# Minibinder design against an Enterobacterales lipoprotein

A phenylalanine on a strand of the target, with a tyrosine nearby and charged residues just beyond, was the landmark of this binding site. The target was a lipoprotein from Enterobacterales, and the sequence used may be one domain of it. All structures here were modelled, so every effect on binding is a prediction, not a measurement.

Target sequence: MTINVKKHTPIFLCSVLMFSCPGSNVVFAQGKPSILTKQDFSVQIKDQPVALGDRWTPDIARKIGVPVEGSFTGEVPFDGVRYKFFQHQNAGVEIFTSNLWWDKAERSVDDYIVSQITLTAEDFSTPRGVHVGSTRKELNSAYGTGEVENDAGEQWITYEVDKKLLSFEIKGDNVIKITMNYNNDSQE

Starting binder, 63 residues: EETVKYIRVRGRLTRDELISLYFYYLWRYQSRADDDDEVTITAEVYPLPGGDQLVVFRIERRR

Modelled complex:
Amino acid sequence: MTINVKKHTPIFLCSVLMFSCPGSNVVFAQGKPSILTKQDFSVQIKDQPVALGDRWTPDIARKIGVPVEGSFTGEVPFDGVRYKFFQHQNAGVEIFTSNLWWDKAERSVDDYIVSQITLTAEDFSTPRGVHVGSTRKELNSAYGTGEVENDAGEQWITYEVDKKLLSFEIKGDNVIKITMNYNNDSQE
Amino acid sequence: EETVKYIRVRGRLTRDELISLYFYYLWRYQSRADDDDEVTITAEVYPLPGGDQLVVFRIERRR
Repeated sequence: MTINVKKHTPIFLCSVLMFSCPGSNVVFAQGKPSILTKQDFSVQIKDQPVALGDRWTPDIARKIGVPVEGSFTGEVPFDGVRYKFFQHQNAGVEIFTSNLWWDKAERSVDDYIVSQITLTAEDFSTPRGVHVGSTRKELNSAYGTGEVENDAGEQWITYEVDKKLLSFEIKGDNVIKITMNYNNDSQE
Repeated sequence: EETVKYIRVRGRLTRDELISLYFYYLWRYQSRADDDDEVTITAEVYPLPGGDQLVVFRIERRR
């Protein structure tokens, strides 16, 4: 199979609009987008904080109860370096690790960081208290209006700051998945 | 069982764009992992005339 695909930047749907119509008395409710900070890209797992970009070590894996040896999930080459990705998962926690950006820190190409956190169990809350099972209302109260994407009956609500994404998958009225990852596209 | 799919991308991709495509394809193919399928995604880059590149993503799903 061959697909001719142009380069593209991920695009989020923005539907935050306000209609004000004095005579009709129909007003669309809206929330303001929340301002996220670095702290919003972390989670406590068994009393161990894990944040996007943290240096990955066997000790962290043991403390949060995921396998120390990750499952290889792939690699991509760039400029003579192979960027490798591993998944470490147990009990509704998925930690992806990679040697991303070793050259922008005092790390070697063999040193890994947390490149994605995915939560599918109700036991884990974001710093603002949202967890799998939270309602749309609870999500909106904690984070405000996010960027909404609907695709094939799946809805994602996403918040972005400084090339980091916090995303919530919604089914019906409830959060069913929480993802923290990097938006690695160009600034365009 | 194993299935393999190839996706070909032509153009000059930055490091960040390649990594973004990796995560996008991982998400697309793992989101249907209702039976503990293992998904592996690897890329190879082939030079083309005129400075373009052909990037081939190999997506392997193993049960």

That phenylalanine was the target's Phe78. In the starting model, Arg15 and Leu18 of the binder's helix rested against it, while the helix's Tyr22, Phe23 and Leu26 covered a surface that included the target's Phe85 and Phe96. The binder's second strand paired with the target's backbone at Thr73 and Glu75. In each round, a script made one or more replacements in the running best, initially the starting binder.

Round 1. Arginine 12 to methionine, in a binder loop, was combined with arginine 15 to alanine and leucine 18 to glutamate in the helix. The variant scored far below the starting design. Arg12 had made no lasting contact, but Arg15 and Leu18 had both touched the target's Phe78, and the new binder could not be placed reliably. Shrinking one partner of that ring and charging the other may have undone the patch, although no replacement was tested alone.

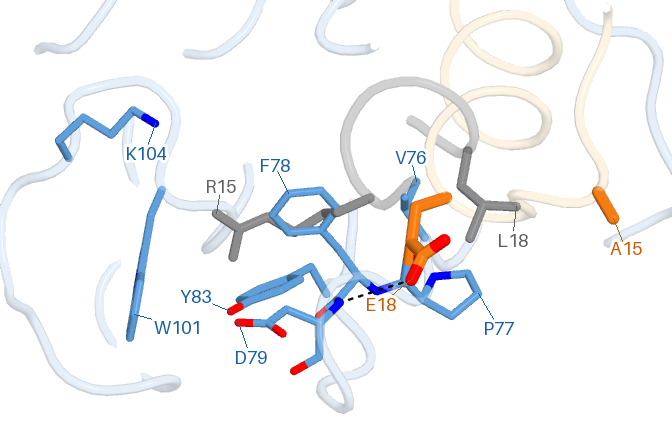
Leucine 18 to glutamate and arginine 15 to alanine near the target's Val76, Phe78 and Tyr83, with old side chains gray, new ones orange and target residues blue. The close-ups each come from a single predicted structure, whose polar contacts are dashed; the text follows the consensus of the predictions, so the two can differ.

Round 2. Arginine 15 to leucine, in the helix, was computed to be favorable. The arginine had lain against the target's Phe78 and Tyr83, with a hydrogen bond to Tyr83 and a salt bridge to Asp103, but its charge had sat close to the target's Lys104. Leucine kept only the aromatic contacts. The binder shifted, bringing its Ile19, Leu21 and Leu26 against the target's Asn184, Val5 and Thr73, respectively. Nonpolar packing without a nearby like charge seemed to be worth more than the lost polar bonds. Leu15 was carried forward.

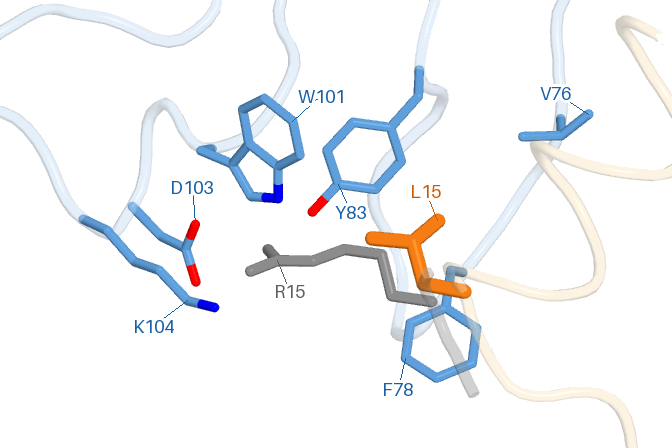
Arginine 15 to leucine beside the target's Phe78, Tyr83, Asp103 and Lys104.

Round 3. With aspartate 16 to asparagine, in the helix, predicted affinity was higher. Aspartate had simply touched the target's Asn184. Asparagine, in a shifted pose, also formed a hydrogen bond to that residue's backbone and reached the target's Asp185. An amide can donate hydrogen bonds and carries no charge to repel an aspartate, but the gain may have depended more on the new arrangement than on the amide itself. This variant became the running best.

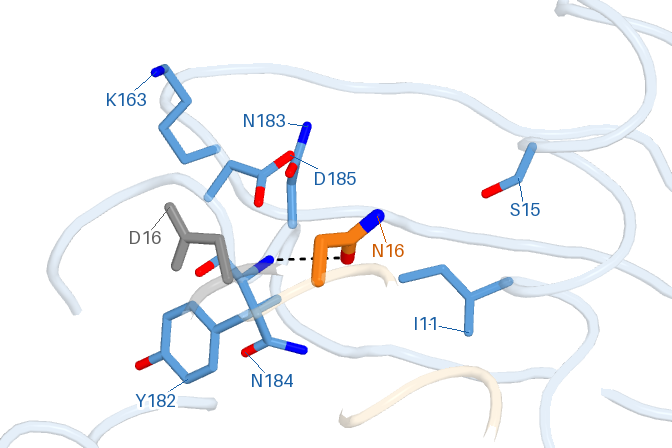
Aspartate 16 to asparagine near the target's Asn183, Asn184 and Asp185.

Round 4. Leucine 18 to histidine and isoleucine 19 to methionine in the helix came with threonine 40 to tryptophan in the second strand. By the model, this design was far less likely to bind. Leu18 had rested on the target's Val76 and Pro77, Ile19 on its Phe85, Leu100 and Asn184, and Thr40 on its Phe72 and Thr73. No dependable complex emerged afterward. A polar ring on a nonpolar patch or a bulky indole beside the paired strands could have been responsible, and the set was dropped.

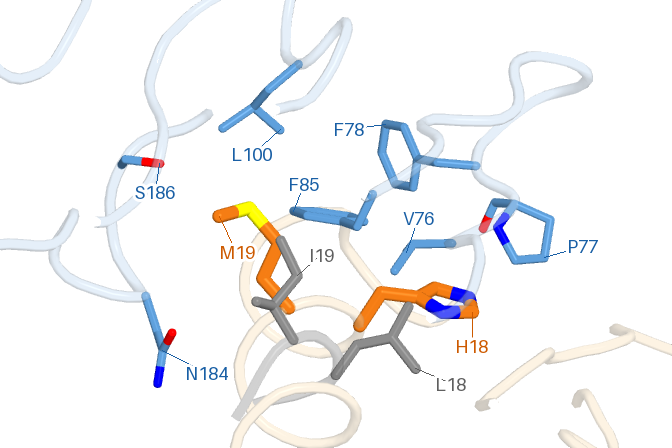
Isoleucine 19 to methionine and leucine 18 to histidine with the target's Val76, Pro77, Phe85 and Leu100.

Round 5. Glutamate 60 to threonine, in the binder's third strand, scored above the running best and was kept. Neither residue touched the target consistently, so the contacts did not explain the gain. Threonine's branched side chain generally suits strands, which made an effect on the binder's own fold one possibility.

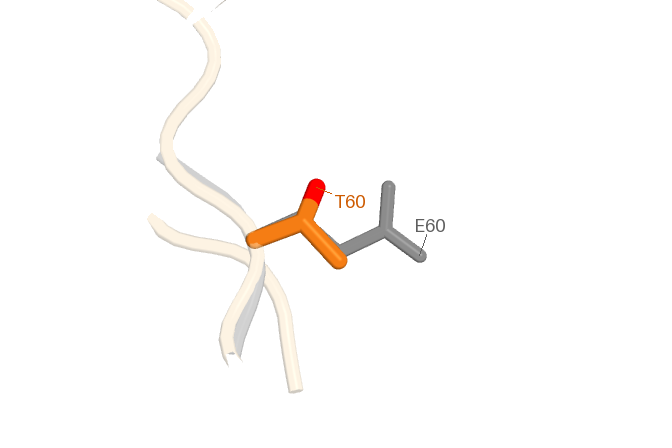
Glutamate 60 to threonine, with no target residue near enough to be drawn.

Round 6. Tyrosine 22 to phenylalanine, in the helix, was expected to hurt binding. The ring still lay across the target's Thr73, Gly74, Val76 and Phe85, but removing the hydroxyl ended its hydrogen bonding to the side chain and backbone of Thr73. The binder also moved, and its Gln30 lost a hydrogen bond to the target's Gln87. These losses, with nothing gained in return, probably accounted for the drop in this background. The running best was unchanged.

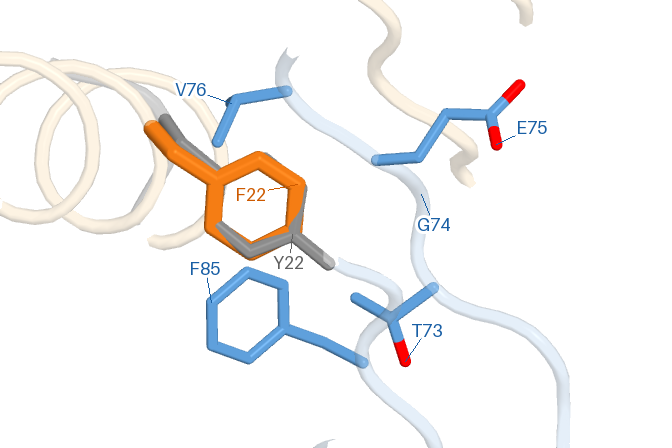
Tyrosine 22 to phenylalanine beside the target's Thr73, Gly74, Val76 and Phe85.

Round 7. Leucine 18 to tyrosine and phenylalanine 23 to valine in the helix were joined by aspartate 35 to arginine in a loop. Predicted affinity was far lower. Leu18 had contacted the target's Val76 and Pro77, Phe23 had sat among the target's Phe12, Phe85 and Phe96, and Asp35 had lacked a regular partner. The variant's position on the target was uncertain. Crowding at position 18 and a gap at 23 were plausible causes that this round could not separate, and none of the replacements was kept.

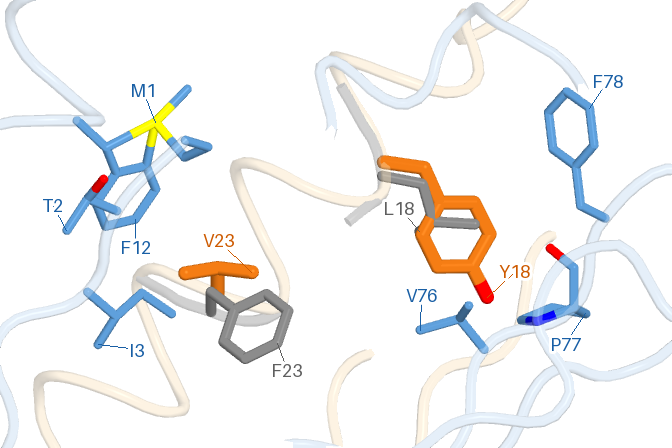
Leucine 18 to tyrosine and phenylalanine 23 to valine, with the variant laid onto the earlier design's pose, near the target's Phe12, Val76, Pro77 and Phe78.

Round 8. The replacements were asparagine 16 to glycine and tyrosine 22 to glutamine in the helix, plus isoleucine 41 to glutamate in the second strand. Together they were computed to be highly unfavorable. Asn16 had engaged the target's Asn184 and Asp185, Tyr22 had covered its strand from Thr73 to Val76, and the backbone of Ile41 had paired with that same strand. The model found no convincing arrangement for the variant. Glycine tends to weaken helices, and the other replacements put polar groups where large, mostly nonpolar ones had been, so both fold and interface may have suffered. The running best stood.

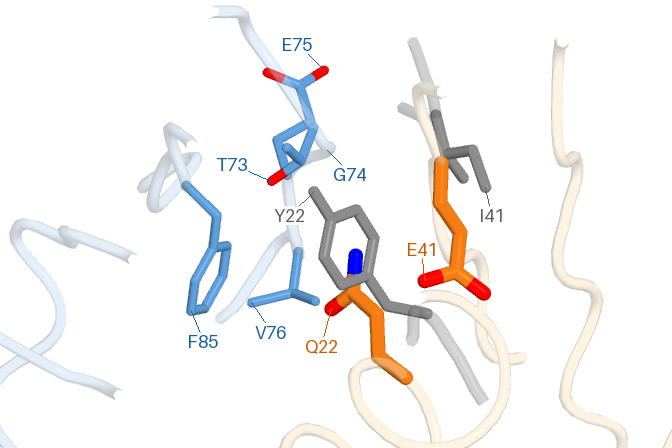
Tyrosine 22 to glutamine and isoleucine 41 to glutamate with the target's Thr73, Glu75, Val76 and Phe85.

Round 9. Tyrosine 22 to phenylalanine and tryptophan 27 to lysine in the helix were made alongside isoleucine 41 to valine in the second strand. The combination was expected to help binding. Trp27 had touched the target's Pro10, whereas Lys27 formed a salt bridge with its Glu94 and lay against its Phe96. Phe22 again kept the ring contacts without the hydrogen bonding, and Val41 preserved the backbone pairing. Because Phe22 alone had been unfavorable, one or both of its companions presumably compensated. The salt bridge was the most visible candidate, but it was not isolated. All three replacements entered the running best.

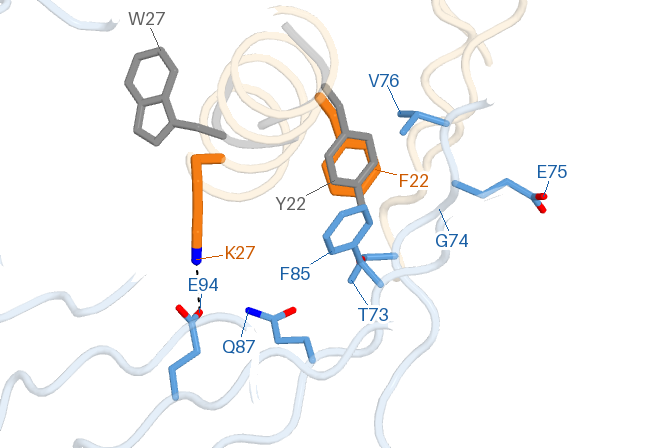
Tyrosine 22 to phenylalanine and tryptophan 27 to lysine near the target's Thr73, Phe85, Gln87 and Glu94.

Round 10. Leucine 15 to arginine, restoring the original helix residue, scored below the running best. Leucine had touched the target's Phe78, Tyr83 and Asn184. Arginine kept the rings and added Trp101, but again came close to the positive charge of the target's Lys104. The binder's Asn16 also lost contact with the target's Asp185, as did Ile19 with Asn184. The result agreed with round 2 in suggesting that a long, charged side chain fitted poorly here, and Leu15 stayed.

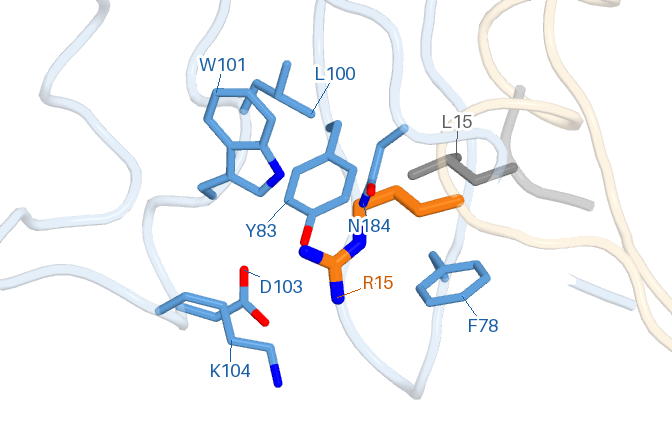
Leucine 15 to arginine among the target's Phe78, Tyr83, Trp101 and Lys104.

Round 11. Asparagine 16 to aspartate, another reversal in the helix, left predicted affinity about the same. This time aspartate matched asparagine, bonding to the backbone of the target's Asn184 and touching both Asn184 and Asp185. Charge removal alone was therefore an unlikely explanation for round 3. Either residue seemed acceptable once the binder could make these contacts, and the running best retained Asn16.

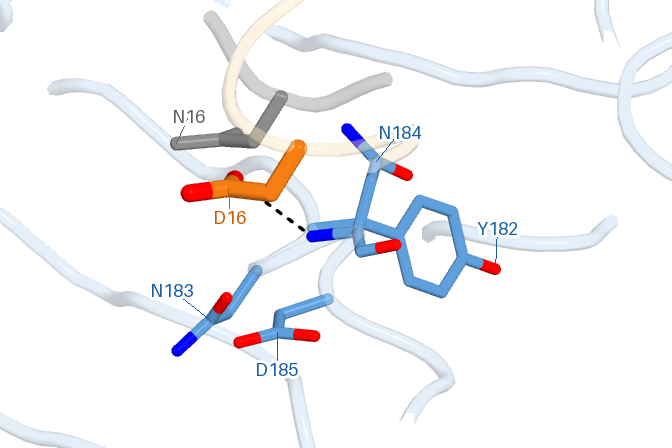
Asparagine 16 to aspartate beside the target's Asn184 and Asp185.

Round 12. Asparagine 16 to histidine, phenylalanine 23 to methionine and leucine 26 to valine, all in the helix, made the design less likely to bind, by the model. His16 kept the hydrogen bond to the target's Asn184 and reached Asn183, and Met23 still met the target's Phe85 and Phe96. The shorter Val26 held the target's Thr73 but no longer reached Phe96. Elsewhere, the binder's Leu18 gained the target's Phe78, while its Val9, Ile19 and Thr40 lost the target's Val5, Asn184 and Thr73, respectively. Thinner coverage of the aromatic surface may have outweighed the additions. The set was not adopted.

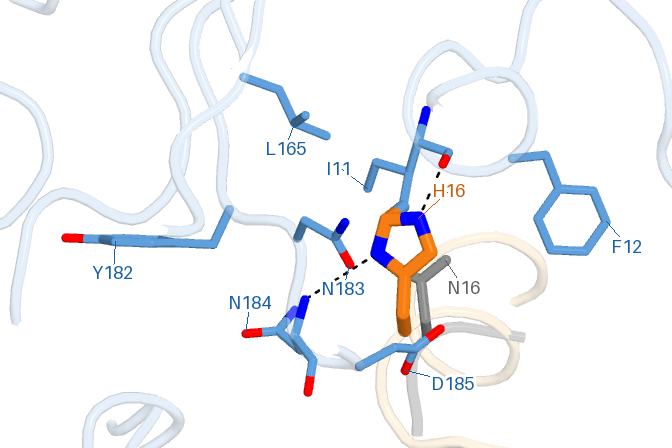
Asparagine 16 to histidine near the target's Asn183, Asn184 and Asp185.

Round 13. Isoleucine 7 to tryptophan, in the binder's first strand, scored about level with the running best. Isoleucine had touched the target's Ile3, but tryptophan found no stable partner, and the binder's Val9 came away from the target's Val5. Since these losses cost so little, contacts with the start of the target chain probably contributed little. Ile7 remained.

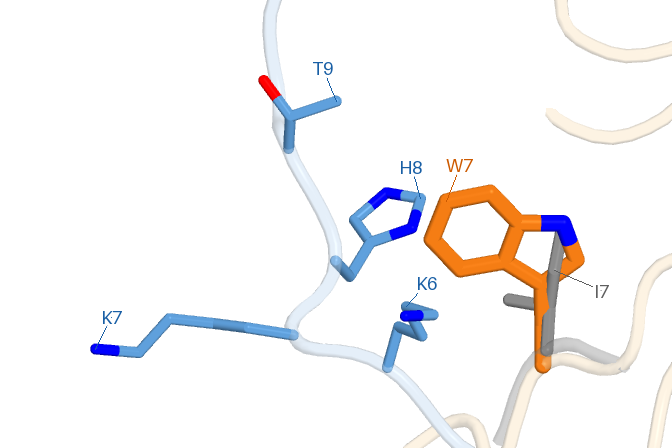
Isoleucine 7 to tryptophan, with the old binder laid onto the new pose, near the target's Lys6, Lys7, His8 and Thr9.

Round 14. Glycine 11 to tyrosine, in a loop, accompanied leucine 15 to isoleucine and asparagine 16 to glutamate in the helix. The variant scored far below the running best. Tyr11 picked up the target's His8, where glycine had had no partner, and Ile15 kept the target's Phe78 and Tyr83 while trading Asn184 for Leu100. Glu16 only grazed Asn184, without the hydrogen bond. As the binder shifted, its Ile19 gained the target's Leu100, but its Ile7, Val9 and Leu18 left the target's Ile3, Val5 and Val76. A looser hold on the Asn184 loop was one possible cause, and the loss of a flexible glycine another. Nothing was carried forward.

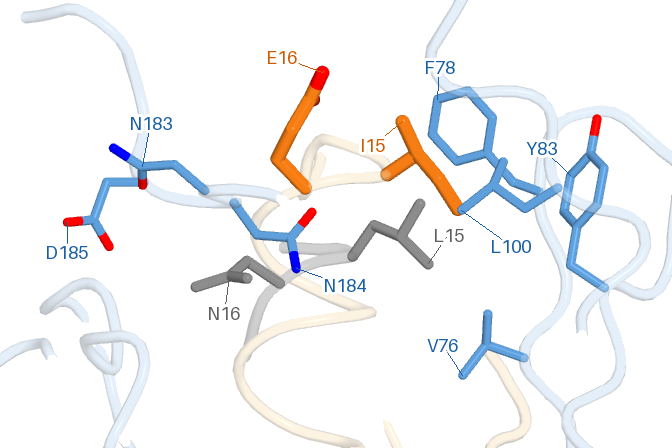
Leucine 15 to isoleucine and asparagine 16 to glutamate with the target's Phe78, Tyr83, Leu100 and Asn184.

Round 15. Isoleucine 7 to tyrosine, in the first strand, was computed to be roughly neutral. Tyrosine touched the target's Val5 instead of Ile3, and the binder's Val45 gained contact with the target's Pro77. As with tryptophan, the position appeared to tolerate a large ring without benefiting from it. The running best did not change.

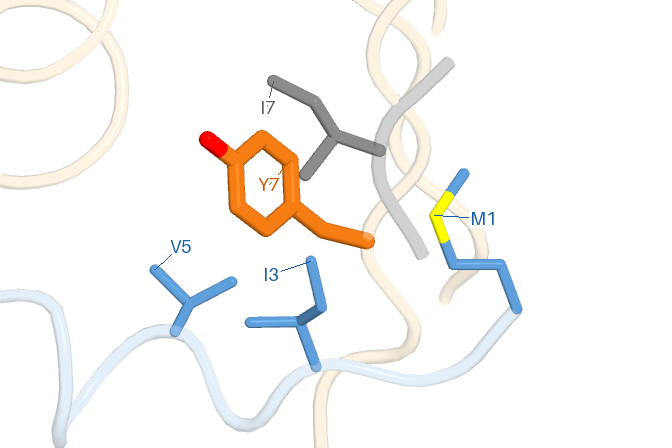
Isoleucine 7 to tyrosine beside the target's Met1, Ile3 and Val5.

Round 16. After leucine 15 to lysine, in the helix, predicted affinity was lower. Lysine stayed against the target's Phe78 and reached Leu100, but gave up Tyr83 and Asn184. No close approach of like charges appeared this time, so repulsion could not readily explain both lysine and arginine. More likely, leucine's compact, nonpolar shape fitted this spot better than either long, charged chain. Leu15 was retained.

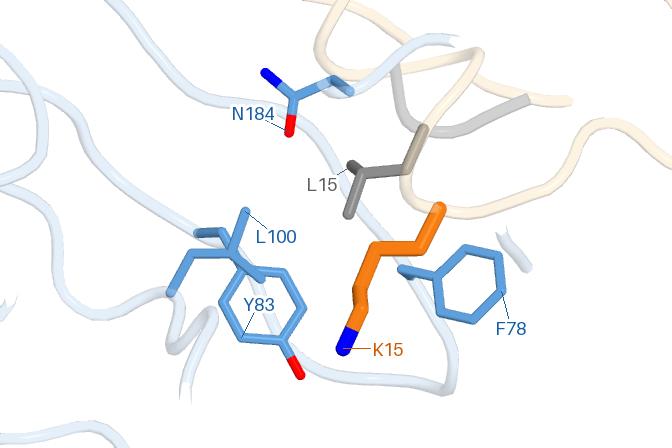
Leucine 15 to lysine near the target's Phe78, Tyr83, Leu100 and Asn184.

The best design overall came from round 9 and scored far above the start, with a confidently predicted interface. It carried arginine 15 to leucine, aspartate 16 to asparagine, tyrosine 22 to phenylalanine, tryptophan 27 to lysine, isoleucine 41 to valine and glutamate 60 to threonine.

Final binder: EETVKYIRVRGRLTLNELISLFFYYLKRYQSRADDDDEVTVTAEVYPLPGGDQLVVFRITRRR

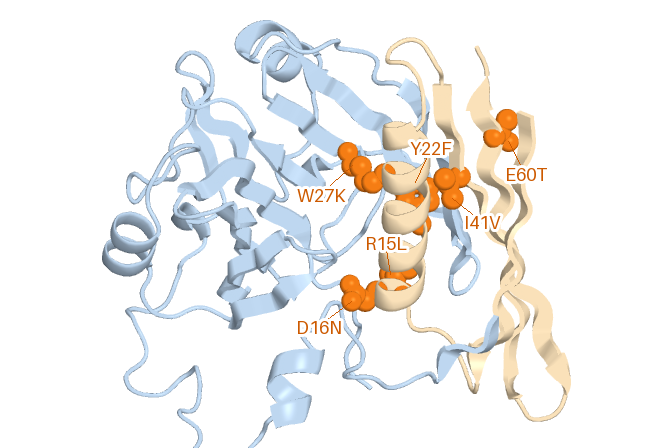
The whole final complex, with the target pale blue, the binder pale orange and the side chains that differ from the start as orange spheres.

The predictions favored a binder with a largely nonpolar helix face and a strand paired to the target's own. The clearest preference was at binder position 15, where leucine outperformed arginine and lysine against the target's Phe78 and Tyr83. Position 16 was best served by a short polar side chain bonded to the backbone of the target's Asn184, with asparagine matching or beating aspartate.

Further along the helix, the favored design placed the aliphatic Leu18, Ile19 and Leu26 and the aromatic rings at 22 and 23 over the target's Val76, Pro77, Phe85 and Phe96. Phenylalanine was accepted in place of Tyr22 only alongside Lys27 and Val41. The binder's Lys27, Gln30 and Glu44 supplied polar partners for the target's Glu94, Gln87 and Arg82, while the backbone of its Val41 and Ala43 paired with the target's strand at Thr73 and Glu75. Binder position 7 was permissive, and Thr60 was favored without any steady contact.

The predictions argued against a long positive side chain at binder position 15. Less certainly, because the evidence came from combined replacements, they also argued against charged or ring-bearing residues at 18, glycine or glutamate at 16, losing the rings at 22 or 23, shortening 26, and placing a charge at 41.